Minibinder design against a DUF222 domain-containing protein

The target is a DUF222 domain-containing protein from Actinomycetes, and the sequence used may be one domain of it.

Target sequence: MDSHLDHMPVLSRGRHRNPKRGACFMELASYLAGERWSDHPACTHPLLAALARLVNDNTGDDNRSKLIGLVPSIIGLNSDDLRVDAVIALRCATTALPVAAAERQLALAVSVLAAEEMLARLDGAPSGRLSEAGRQALEGAPKATEQARRFSRAAKITERGFRRYAAPNAVQLSVVGIVQACVADPDALLRELLESAIADCASLIRPGLPTTTAAPVRG

Starting design: MTEEEKKEIEKEAKRIELIAKLLKGSFDNEEEIEEALKEYDDSEELKKKIKELQKLSKEVEELRE

Backbone model:
Amino acid sequence: MDSHLDHMPVLSRGRHRNPKRGACFMELASYLAGERWSDHPACTHPLLAALARLVNDNTGDDNRSKLIGLVPSIIGLNSDDLRVDAVIALRCATTALPVAAAERQLALAVSVLAAEEMLARLDGAPSGRLSEAGRQALEGAPKATEQARRFSRAAKITERGFRRYAAPNAVQLSVVGIVQACVADPDALLRELLESAIADCASLIRPGLPTTTAAPVRG
Amino acid sequence: MTEEEKKEIEKEAKRIELIAKLLKGSFDNEEEIEEALKEYDDSEELKKKIKELQKLSKEVEELRE
Repeated sequence: MDSHLDHMPVLSRGRHRNPKRGACFMELASYLAGERWSDHPACTHPLLAALARLVNDNTGDDNRSKLIGLVPSIIGLNSDDLRVDAVIALRCATTALPVAAAERQLALAVSVLAAEEMLARLDGAPSGRLSEAGRQALEGAPKATEQARRFSRAAKITERGFRRYAAPNAVQLSVVGIVQACVADPDALLRELLESAIADCASLIRPGLPTTTAAPVRG
Repeated sequence: MTEEEKKEIEKEAKRIELIAKLLKGSFDNEEEIEEALKEYDDSEELKKKIKELQKLSKEVEELRE
């Protein structure tokens, strides 16, 4: 019985074959969930797990341990509901767009618009509906928003294309956008993003249980 | 504006349009993406950008199986 994880080790970057090599966020989650050692436990939504791995790997060594408290909260948050993918994508893109460098804003604005359109469709709401977070993020980048609408206006959105490409792309672009932003503490913003995405997923998957203080992305 | 400058602007607009389609979810599979890419003359740079955007998509798709 190896005691590395019995003492909650410091989180390490990357993937580890076993706990003697260290642990990333999702490997610790797998261990605490009682699953095989991996960075992709069956109990966690694959896109949410991907976000957690990206946040883990892009958080500096001095700040990565601050993520440990979130690890239990990601356990059991899995669902095939496309709303979960869309909410994760929207949380990521609306967090990144306000701080992203100008050259990244067009792509992030497209990601916001795509997630909003998918959520509106899933809700049976009118095309063009925006959540408050989406509206604020897009208003903060008006030039990028105009271009995003221009270049994506004729593009259709399918449930399969959104799940397979749009949502994972939004997550990846958002984490990169935050890492490269000119903000005082990008590690704190990544941590806040992950915490908020976890809370958003919990609200959809476990309605009626207490959630974190982070507000869900509004539709 | 020279004819060469006009051509470059049109090429860049088409690249942005393709990236926007990918980010919006207009393609259902790799075959549709590759078919769309066949329309571009300097597709090696664009293919690299698309491959980078698809890294997480491929990782997540494998886990959904």

The site is mostly helical. The binder, a 65-residue miniprotein, lays helix 1 near target V110 and F151, and helix 3 near target P46, R53 and Q172. All structures and binding outcomes here are computed, not measured.

Each mutant is made from the parent, the best design so far. Swapped positions belong to the binder, and the residues they contact belong to the target.

Mutant 1. K to M at position 24, in helix 1. The lysine touches A114, A155 and I157, hydrogen-bonds to target backbone and forms a salt bridge with E117. Our model estimates that binding does not change, so the parent stays. Methionine gives up the polar bonds but reaches V110, probably an even trade.

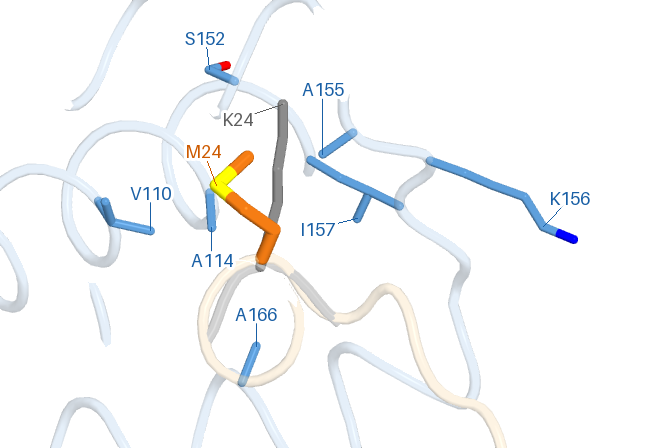
K to M at position 24 near V110, A114 and I157, with the old side chain gray, the new one orange and target residues blue. Dashes in these pictures mark polar contacts in a single prediction; only those that persist from model to model count as bonds in the text.

Mutant 2. A to T at position 20, K to M at 24 and L to A at 63. The alanine touches V110, F151 and S152, the lysine pairs with E117, and the leucine rests on H40. This variant is predicted to bind better and becomes the parent. Threonine keeps alanine's partners, methionine adds V110, and the new alanine only grazes H40 and P46. Methionine alone is neutral, so the other swaps or the combination presumably supply the gain.

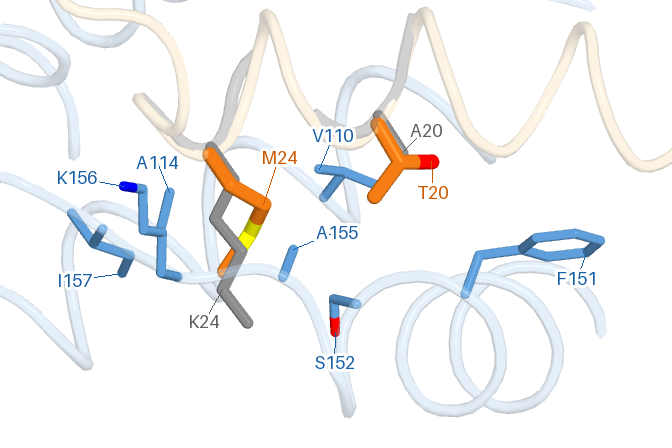
A to T at position 20 and K to M at 24, near V110, F151 and I157.

Mutant 3. K to Q at position 21, in helix 1, where the lysine just brushes A155. Predicted affinity seems to stay where it was, and the parent is kept. Glutamine is equally peripheral, so the charge here probably matters little.

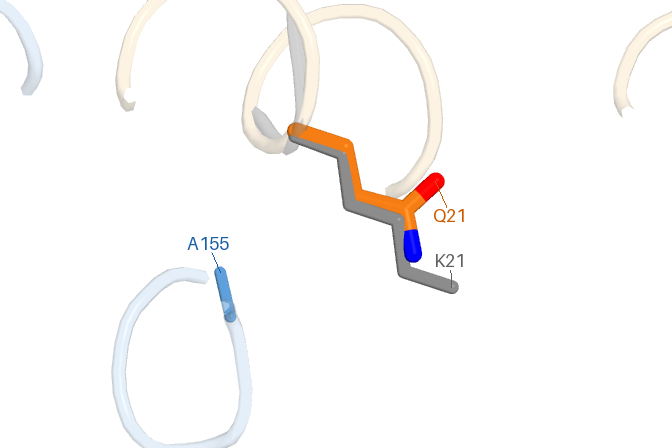
K to Q at position 21, beside A155.

Mutant 4. A to M at position 63, late in helix 3, where alanine grazes H40 and P46. The prediction is no effect on binding, and the swap is not kept. Methionine reaches H40 and R53, but extra contact at this edge apparently adds little.

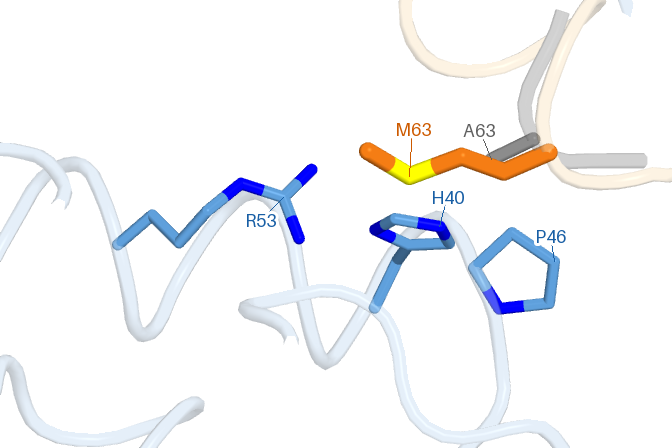
A to M at position 63, with H40, P46 and R53.

Mutant 5. A to G at position 13, in helix 1, where alanine touches F151. The modelled complex appears as stable as the parent's, and the parent stays. Glycine nearly loses the contact, suggesting that this methyl group contributes little.

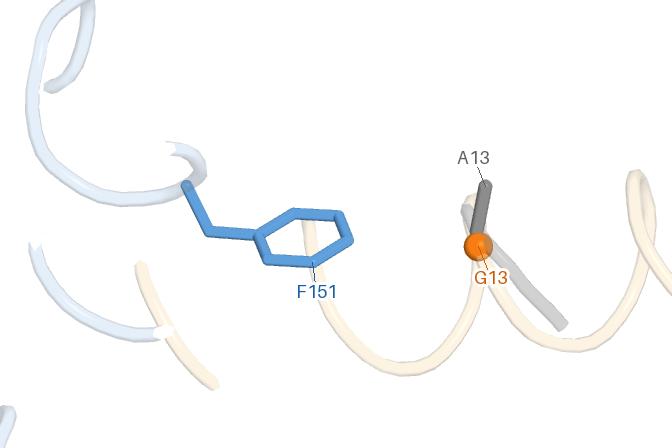
A to G at position 13, beside F151.

Mutant 6. F to H at position 27, in the loop after helix 1. The phenylalanine skims G161 and Y165. The swap makes a better predicted binder, which becomes the parent. Histidine settles against Y165, binder E17 meets F151, and binder L23 and S26 gain hydrogen bonds to N169 and A155, though a few hydrophobic contacts lapse. The smaller, more polar ring may let this region seat better.

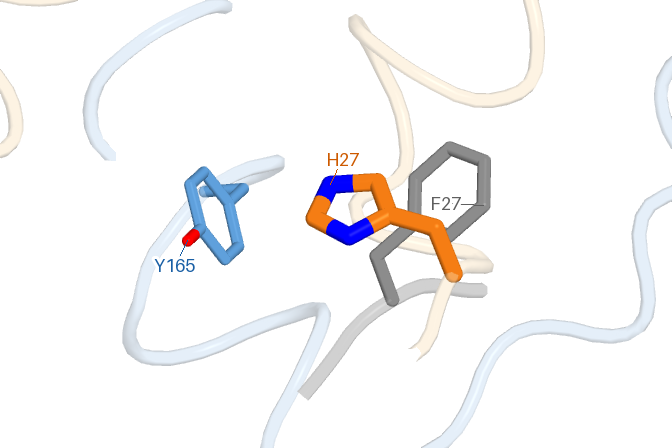
F to H at position 27, beside Y165.

Mutant 7. I to E at position 16, in helix 1, where isoleucine lies against L106 and F151. Our model estimates diminished binding, so the swap is dropped. Glutamate touches the same residues, but a charge against this nonpolar patch likely costs hydration without gaining a partner.

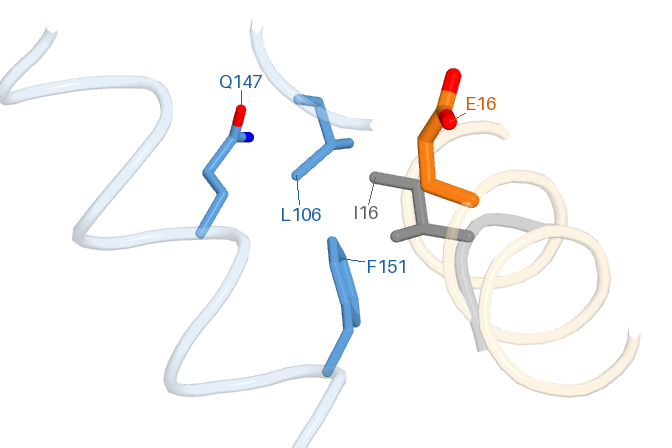
I to E at position 16, with L106, Q147 and F151.

Mutant 8. M to Y at position 24, where methionine fits among V110, S152, A155 and I157. The variant is predicted to bind far worse and is rejected. Tyrosine gains A114 and a hydrogen bond to S152 but loses I157. A space that accepts flexible lysine and methionine seems ill suited to a rigid ring.

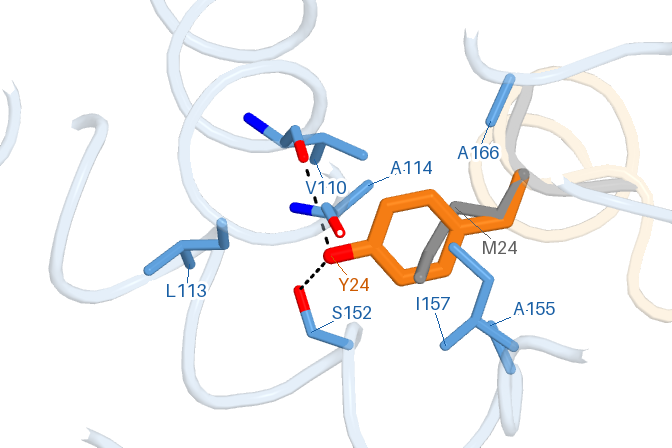
M to Y at position 24, among V110, A114, S152 and I157.

Mutant 9. E to L at position 59, in helix 3. The glutamate touches H40 and forms a salt bridge with R53. Predicted affinity comes out lower, and the parent stays. Leucine finds no lasting contact, and the lost charge pair is the likely cost.

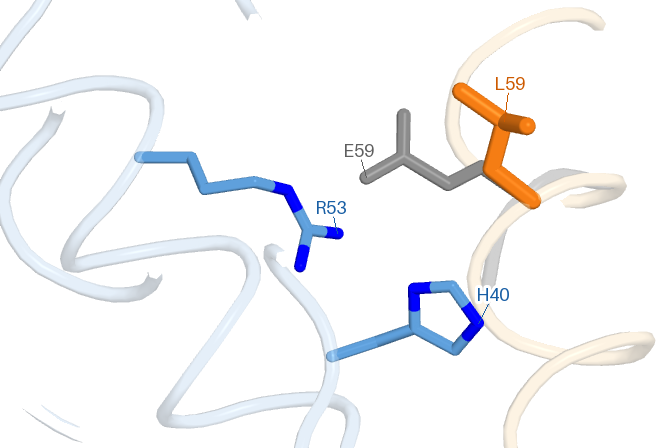
E to L at position 59, with H40 and R53.

Mutant 10. T to F at position 20, in helix 1, where threonine sits against V110 and F151. The prediction is greatly reduced binding, so threonine stays. Phenylalanine also reaches L106 and A107, but binder I16, E17 and M24 each lose a contact. The ring probably wedges the helix away from the target.

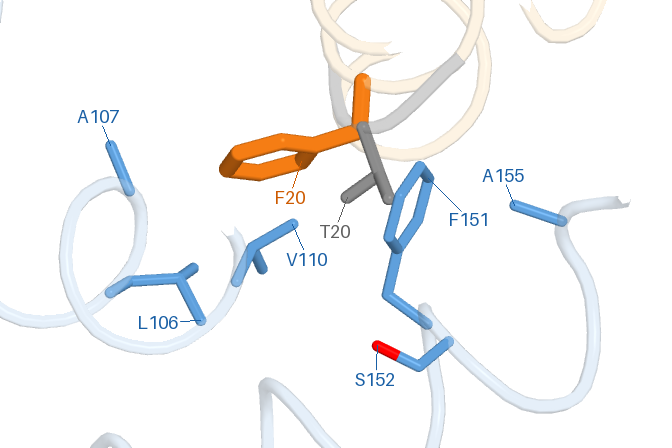
T to F at position 20, among L106, A107, V110 and F151.

Mutant 11. E to M at position 30, in helix 2, with V to F at 60 and E to Q at 61, in helix 3. The old residues touch Y165, the P46 and L47 pair, and R164, respectively. The modelled complex appears much less stable than the parent's, and no swap is kept. Methionine leaves Y165, phenylalanine adds P168, and glutamine stays on R164. Crowding at 60 is plausible, but the effects cannot be separated.

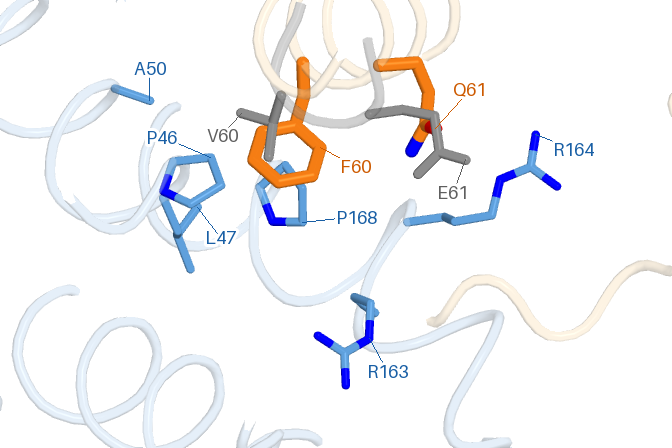
V to F at position 60 and E to Q at 61, near P46, L47, R164 and P168.

Mutant 12. T to V at position 20, E to F at 52 and E to Q at 61. The threonine touches V110 and F151, while in helix 3 E52 brushes Q172 and E61 touches R164. The result is a far poorer predicted binder, which is discarded. Valine adds S152, phenylalanine leans on Q172, and glutamine hydrogen-bonds to R164. Binder L23 and S26 lose their hydrogen bonds, which may matter, but no single swap can be blamed.

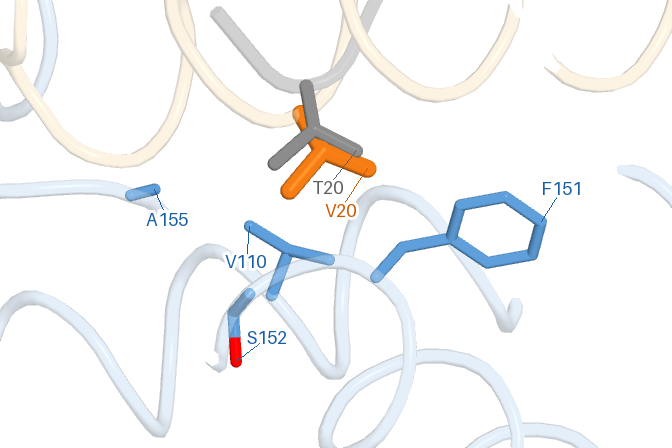
T to V at position 20, with V110, F151 and S152.

Mutant 13. E to Y at position 59, where glutamate touches H40 and pairs with R53. Our model estimates weaker binding, and glutamate stays. Tyrosine touches H40, A50 and R53 and hydrogen-bonds to the D39 backbone. It fares poorly despite these contacts, as leucine does without them, which points to the salt bridge.

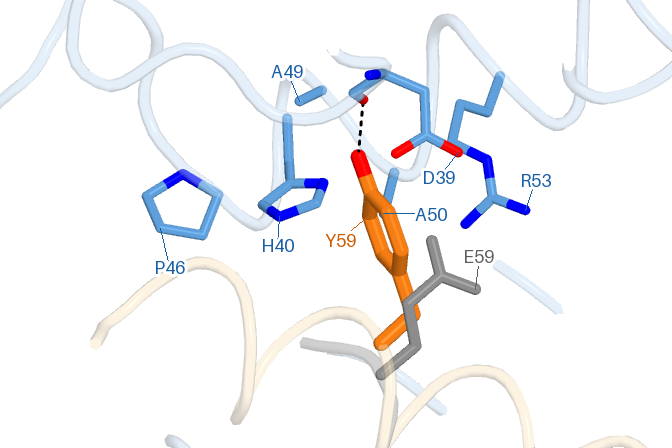
E to Y at position 59, with D39, H40, A50 and R53.

Mutant 14. L to I at position 22, E to F at 52 and E to Q at 61. The leucine, in helix 1, skims Y165 and N169, E52 brushes Q172, and E61 touches R164. The variant is predicted to bind worse and is set aside. Isoleucine remains marginal, phenylalanine contacts Q172, and glutamine bonds to R164, while binder L23 and S26 again lose hydrogen bonds. The larger drop in mutant 12, which shares the swaps at 52 and 61, hints that valine at 20 is costly, though position 22 also differs.

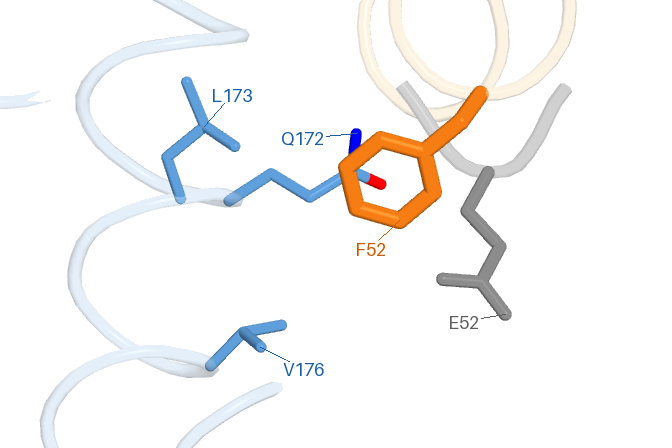
E to F at position 52, with Q172, L173 and V176.

Mutant 15. E to D at position 30, E to P at 52 and R to I at 64. The glutamates touch Y165 and, lightly, Q172. The arginine, near the binder's end, lies against P46 and R163, hydrogen-bonds to the R163 backbone and forms a salt bridge with D85. Predicted affinity is much lower, so the parent stays. Aspartate keeps Y165 and proline touches Q172, but isoleucine retains only a nonpolar contact with R163. Both the lost salt bridge and a proline within helix 3 could contribute.

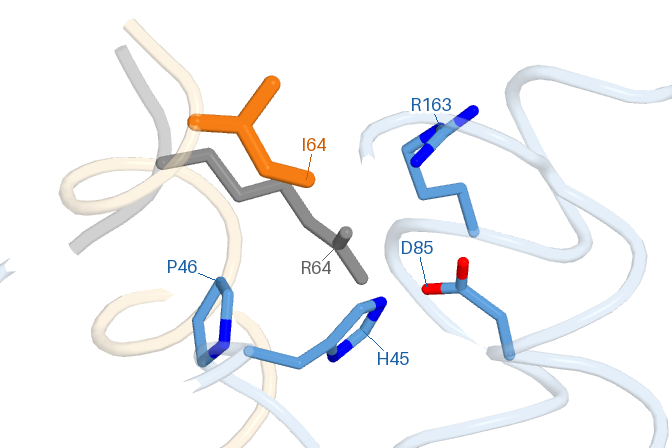
R to I at position 64, with P46, D85 and R163.

Mutant 16. R to Y at position 64, where arginine pairs with D85 and the R163 backbone, despite sitting near R163's like charge. The prediction is sharply reduced binding, and arginine stays. Tyrosine touches H45, P46 and R163 and hydrogen-bonds to D85. That neutral bond apparently cannot replace the salt bridge and backbone bond.

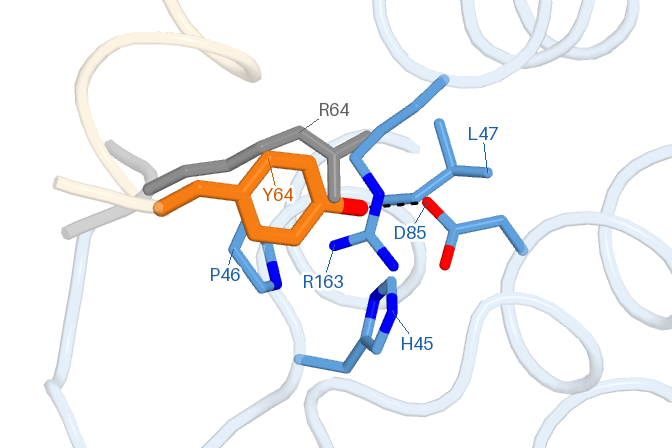
R to Y at position 64, with H45, P46, D85 and R163.

Mutant 17. L to K at position 23, in helix 1. The leucine rests on A107, and its backbone hydrogen-bonds to N169. The modelled complex appears far less stable, and the swap is rejected. The mutant cannot be placed reliably on the target, so its contacts are unknown. Burying a charge near A107 is a plausible cause.

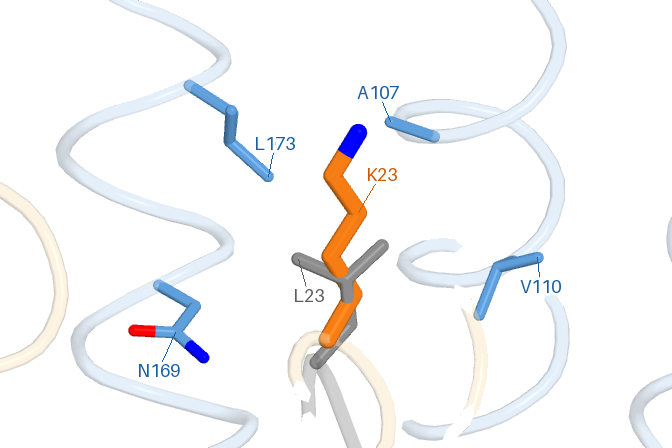
L to K at position 23, with A107, V110, N169 and L173.

The best design overall is mutant 6, which carries T20, M24, H27 and A63. It is predicted to bind far better than the start, with a confidently modelled interface.

Final design: MTEEEKKEIEKEAKRIELITKLLMGSHDNEEEIEEALKEYDDSEELKKKIKELQKLSKEVEEARE

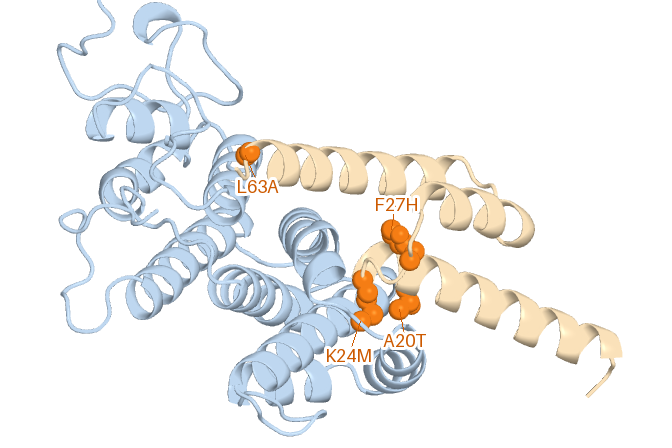
The final complex, with the target pale blue, the binder pale orange and side chains that differ from the start as orange spheres.

On binder helix 1, the predictions favor nonpolar side chains at 16 and 23, facing target L106, F151 and A107. They also favor a small residue such as threonine at 20 and a flexible one at 24. In the following loop, histidine at 27 suits target Y165 better than phenylalanine does.

On and just after helix 3, the predictions favor glutamate at 59 for target R53 and arginine at 64 for target D85. Binder L53, L56, S57 and V60 also carry the interface, though none is tested alone. Positions 13, 21 and 63 tolerate the swaps tried.

The changes to avoid are aromatic rings at 20 or 24, charges at 16 or 23, and trading either salt bridge at 59 or 64 for a neutral contact.